# Mutating a nanobody against an archaeal PRC-barrel protein

The target, an archaeal PRC-barrel domain-containing protein: MKTKNMIGLKVITLDAQNLGEIDGVHADINTWKITDLDVKLNREAIKEMGLKKPKLGALIVCIPITYVKRFGDVITLNHTQEDIKNLKESTTTQNNKTSSDS

The starting nanobody, numbered sequentially along its chain: QVQLQESGGGLVQPGGSLRLSCAASGFTFREHDMYWVRQAPEKGLEWVSTIGAYDGDTYYKDSVKGRFTVSRDNAKNTLYLQMNSLKPEDAAQYYCATMDYGPDNKDYRGQGTQVTVSS

All structures and binding outcomes described here were computed, not measured.

1. When introduced into the starting binder, N105I greatly improved predicted binding. Asn105, in CDR3, had made a backbone hydrogen bond to target Lys10, whereas isoleucine lay against target Lys10 and Ile12. The pose shifted, with binder Tyr101 reaching target Ile12 and binder Trp47 losing its hydrogen bond to the backbone of target Leu14. A nonpolar side chain probably suited the hydrocarbon surface of that lysine and isoleucine. This variant became the working design.

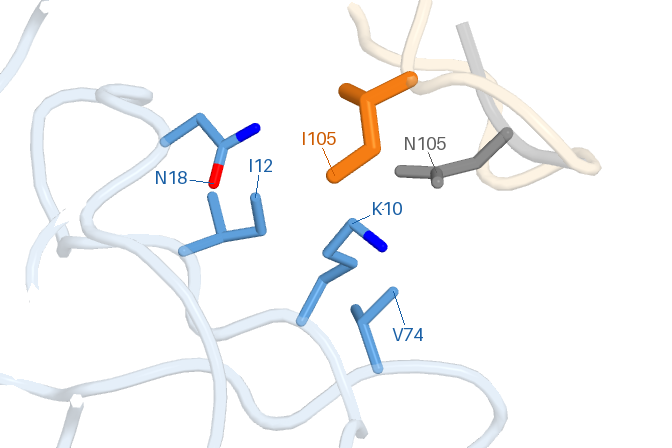
N105I near target Lys10, Ile12, Asn18 and Val74, with the old side chain gray, the new one orange and target residues blue. In every panel, a dashed line is a polar contact in that particular model; only those that persist from model to model count as bonds in the text.

2. The Y101W variant was predicted to bind less strongly than the working design and was dropped. Tyr101, in CDR3, had spanned target Ile12 and Val74, but tryptophan kept only Val74. The larger ring apparently fitted this nonpolar patch less well.

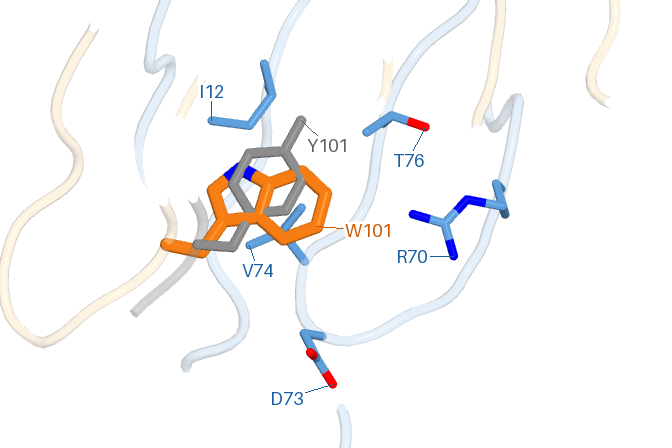
Y101W with target Ile12, Arg70, Asp73, Val74 and Thr76.

3. The modelled interface after D33W was far less stable. Asp33, in CDR1, had formed salt bridges with target Lys69 and Arg70, while the tryptophan variant could not be placed reliably on the target. Putting a bulky neutral ring in place of a negative charge probably suited this basic patch poorly, and Asp33 stayed.

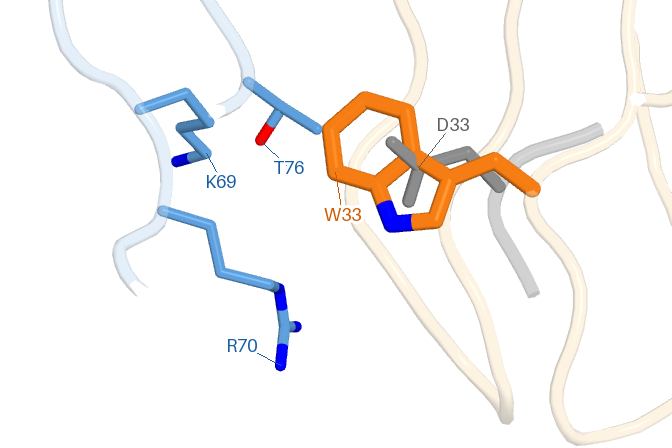
D33W with target Lys69, Arg70 and Thr76.

4. With Y59V, predicted binding suffered badly. Tyr59, in CDR2, had rested against target Leu14 and Lys69, and with valine no dependable binding position emerged. Valine was probably too short to cover the same surface. The tyrosine was retained.

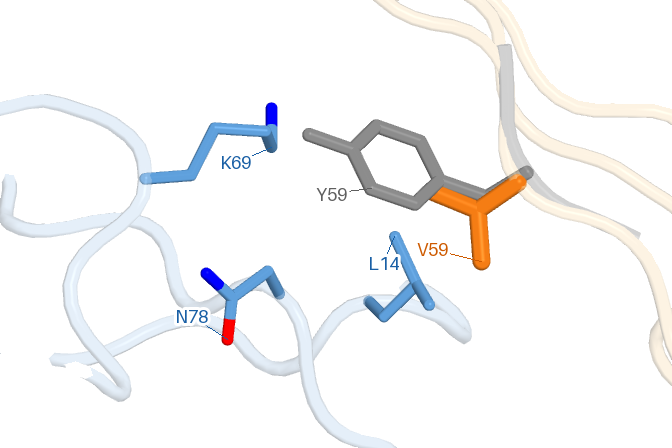
Y59V laid onto the earlier design's pose, with target Leu14, Lys69 and Asn78.

5. The binder with M99L was predicted to outbind the working design. Met99, in CDR3, had touched target Ile12 and Ala16. Leucine kept only Ala16, while binder Pro103 gained a backbone hydrogen bond to target Lys10. Leucine may have let the loop settle more favorably while keeping the site nonpolar. M99L was carried forward alongside N105I.

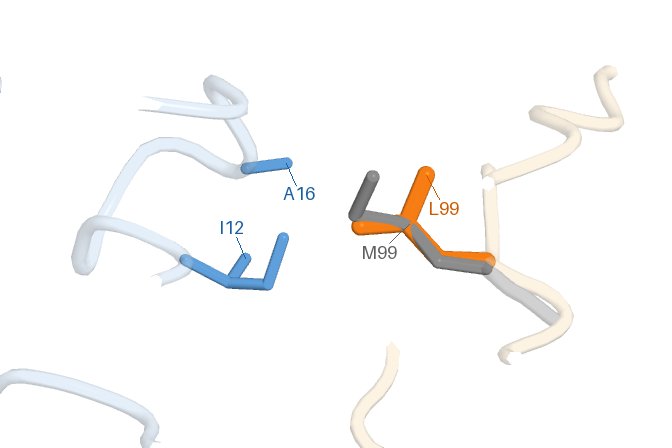
M99L with target Ile12 and Ala16.

6. Introducing Y35F severely impaired computed binding, so it was not kept. Both rings at this CDR1 position sat against target Ala16, leaving the loss unexplained by the contacts. Since phenylalanine lacks only tyrosine's hydroxyl, that polar group presumably mattered.

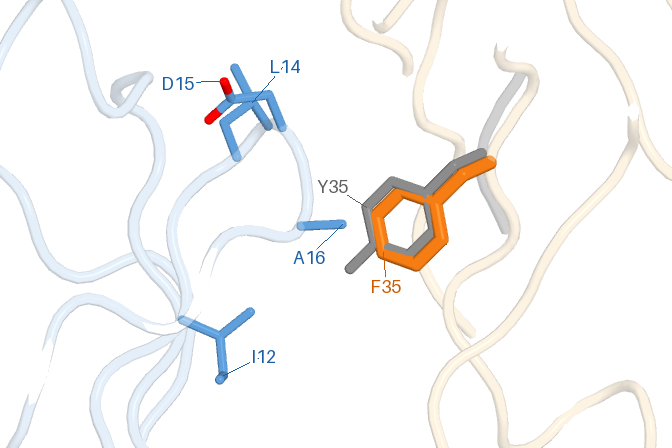
Y35F with target Ile12, Leu14, Asp15 and Ala16.

7. The G52F variant bound more strongly in the predictions. Gly52, in CDR2, had made no lasting contact, but phenylalanine reached target Leu14 and Lys69, probably filling unused space. Binder Tyr54 also met target Arg70, and binder Asp55 and Asp57 formed salt bridges with target Lys69. In exchange, binder Asp33 lost its salt bridges and binder Tyr59 left target Lys69. One mutation had thus reorganized its neighborhood, and the working design became G52F/M99L/N105I.

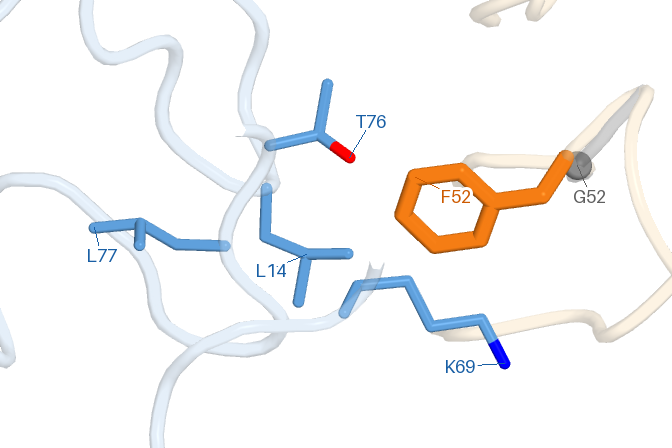
G52F with target Leu14, Lys69, Thr76 and Leu77.

8. After L99E, the interface was predicted to be much less stable. Glutamate touched target Val74 instead of Ala16. Binder Tyr101 lost target Ile12 and binder Pro103 lost its hydrogen bond to target Lys10, although binder Asp33 regained its salt bridge with target Arg70. A charge in nonpolar surroundings probably cost too much, since it gives up contact with water. Leu99 stayed.

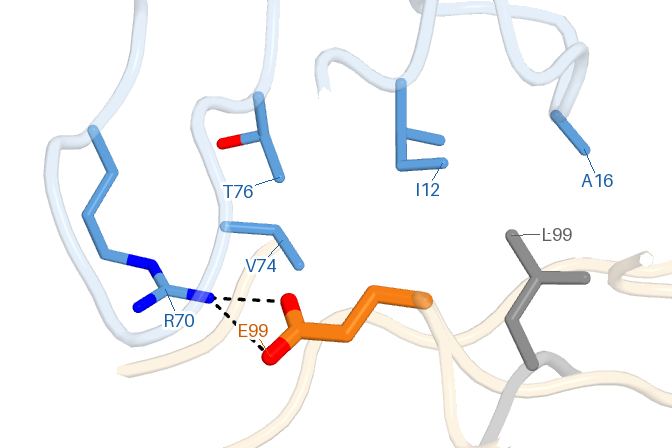
L99E with target Ile12, Ala16, Arg70, Val74 and Thr76.

9. With T50Y, computed binding suffered heavily. Thr50, in CDR2, had both pressed against target Leu14 and hydrogen-bonded to its backbone, whereas the variant yielded no trustworthy pose. There was probably no room for a ring where the small threonine had fitted, and the mutation was discarded.

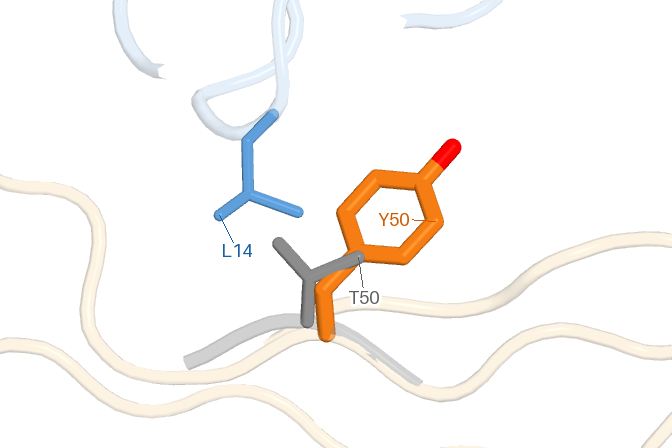
T50Y with target Leu14.

10. The binder with Y35W roughly matched the working design in predicted binding. Tryptophan kept tyrosine's contact with target Ala16, added target Asp15 and hydrogen-bonded to the backbone of target Leu14. Taken with Y35F, this suggested a preference for a ring that can donate a hydrogen bond. The added contacts brought no clear gain, so Tyr35 remained.

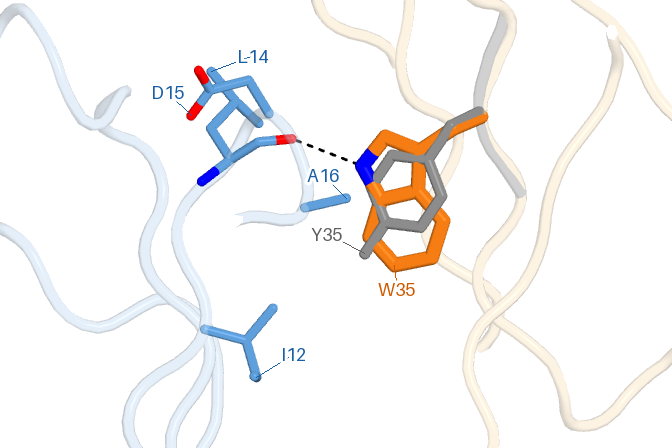
Y35W with target Ile12, Leu14, Asp15 and Ala16.

11. When introduced into the working design, D33L sharply impaired predicted binding and was rejected. Asp33 by now only grazed target Thr76, as did leucine. Binder Leu99 replaced binder Tyr101 against target Ile12, and binder Ile105 reached target Asn18. These changes hardly explained so large a loss, but the aspartate's charge may still have attracted the target's basic patch without a steady salt bridge.

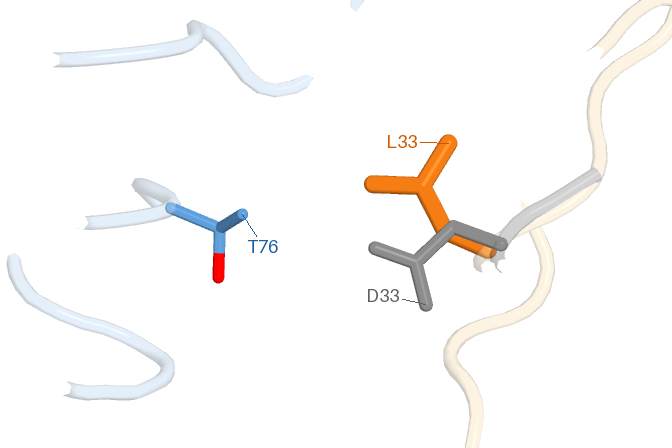
D33L with target Thr76.

12. The D33Y variant was expected to bind far less strongly. Where aspartate had brushed target Thr76, tyrosine hydrogen-bonded to the backbone of target Thr13, and binder Tyr101 lost target Ile12. The new bond apparently could not make up for the missing charge and added bulk. Asp33 was kept.

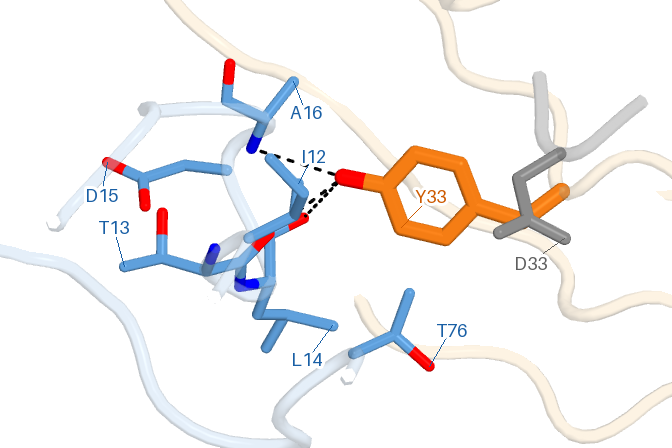
D33Y with target Ile12, Thr13, Leu14, Asp15, Ala16 and Thr76.

13. The modelled interface after D33E was about as stable as before. The longer glutamate formed a salt bridge with target Arg70, where aspartate had only skimmed target Thr76. Of the replacements tried here, only this acidic one was tolerated, supporting the inference that charge mattered. The working design was left unchanged.

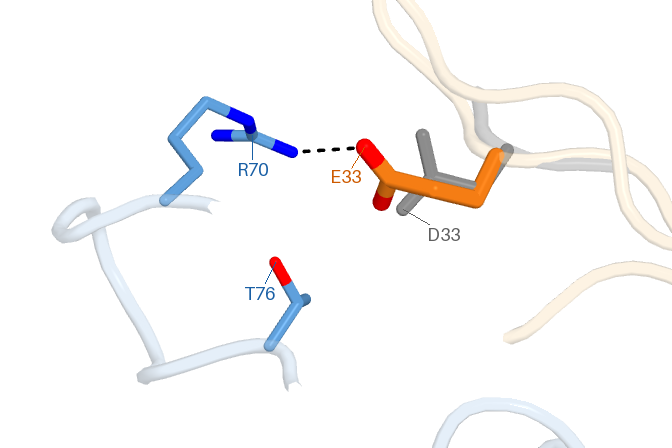
D33E with target Arg70 and Thr76.

14. With Y54V, predicted binding was essentially unaffected. Valine leaned on target Arg70 as tyrosine had, suggesting that this CDR2 contact did not require a ring. The mutation was not carried forward.

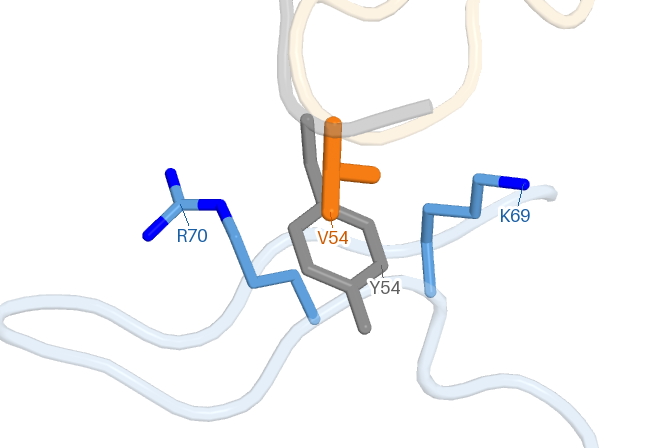
Y54V with target Lys69 and Arg70.

15. The binder with G102Q underperformed the working design in the predictions. Gly102, in CDR3, had lightly touched target Lys10, while glutamine found no consistent partner. The pose moved, separating binder Trp47, Tyr59 and Tyr101 from target Thr80, Asn78 and Ile12, respectively. Binder Asp33 gained a salt bridge to target Arg70 and a hydrogen bond to target Thr76, and binder Leu99 reached target Ile12. Glycine, which was retained, may have allowed a loop shape that glutamine disfavored.

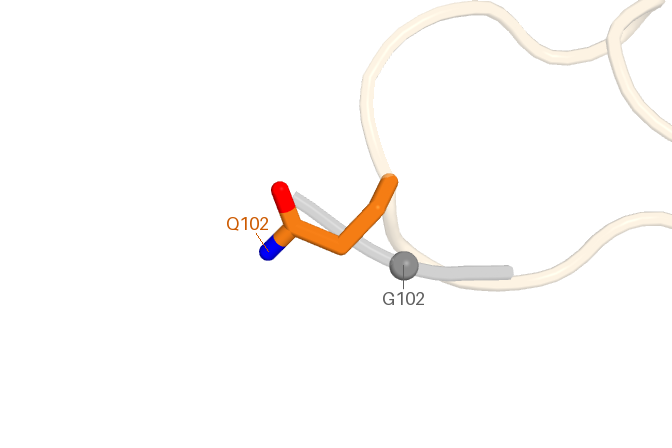
G102Q, with no target residue near enough to draw.

16. Introducing F29I impaired modelled binding. Neither side chain at this CDR1 position steadily touched the target, yet the pose changed. Binder Trp47, Tyr54 and Tyr59 lost target Thr80, Arg70 and Asn78, respectively, while binder Asp33 again engaged target Arg70 and Thr76. Phe29 probably supported its loop from within the nanobody, and it stayed.

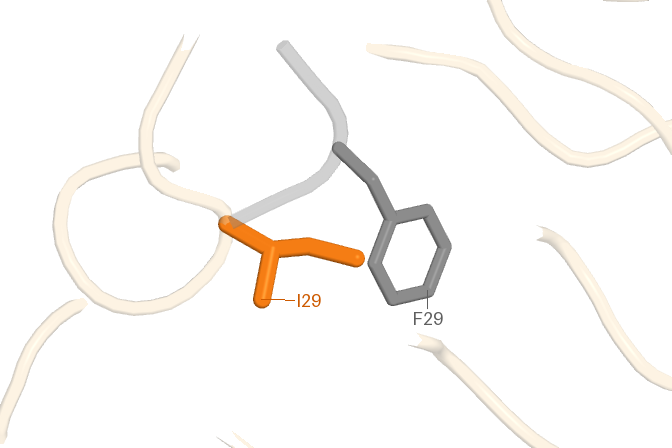
F29I, with no target residue close enough to show.

17. The I105R variant was predicted to bind much less strongly and was set aside. Isoleucine had covered target Lys10 and Ile12, but arginine held no stable contact. Binder Tyr101 also lost target Ile12, though binder Asp33 formed a salt bridge with target Arg70. Arginine probably both forfeited the nonpolar fit and was repelled by the target's lysine.

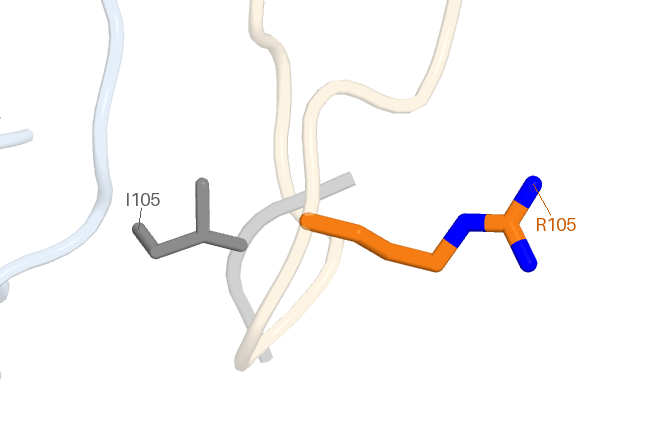
I105R with the old binder laid onto the new pose and no target residue near enough to draw.

The best design overall was G52F/M99L/N105I, with a confidently modelled interface and far better predicted binding than the start: QVQLQESGGGLVQPGGSLRLSCAASGFTFREHDMYWVRQAPEKGLEWVSTIFAYDGDTYYKDSVKGRFTVSRDNAKNTLYLQMNSLKPEDAAQYYCATLDYGPDIKDYRGQGTQVTVSS

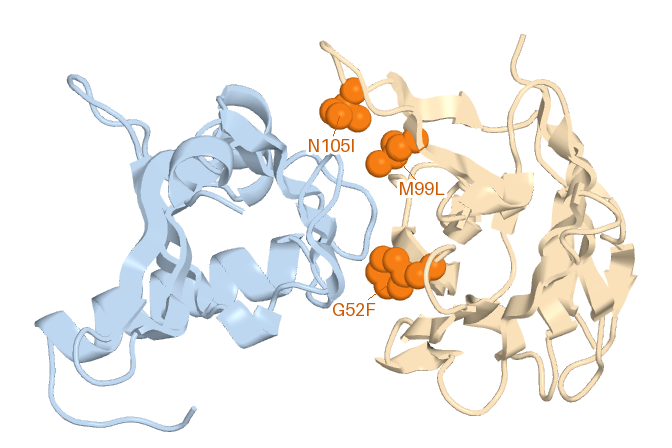
The final complex, with the target pale blue, the binder pale orange and the side chains changed by G52F/M99L/N105I as orange spheres.

The predictions favored a binder that covered the target's nonpolar surface with well-fitted side chains. In CDR3, that meant aliphatic Ile105 against target Lys10 and Ile12, Leu99 against target Ala16, and Tyr101 across target Ile12 and Val74, helped by a backbone hydrogen bond from binder Pro103. Target Leu14 was best surrounded by the binder's aromatic Trp47, Phe52 and Tyr59 and its small, hydrogen-bonding Thr50. Binder position 35 favored a ring with a hydrogen-bond donor, while position 54 accepted either tyrosine or valine.

Near target Lys69 and Arg70, the predictions favored acidic binder residues: Asp55 and Asp57 paired with the lysine, and position 33 fared best as aspartate or glutamate. They argued against neutral replacements at binder position 33, glutamate at 99, arginine at 105, greater bulk at 50 or 101, and a short side chain at 59. They also favored keeping binder Phe29 and Gly102, which seemed to matter despite making little or no contact with the target.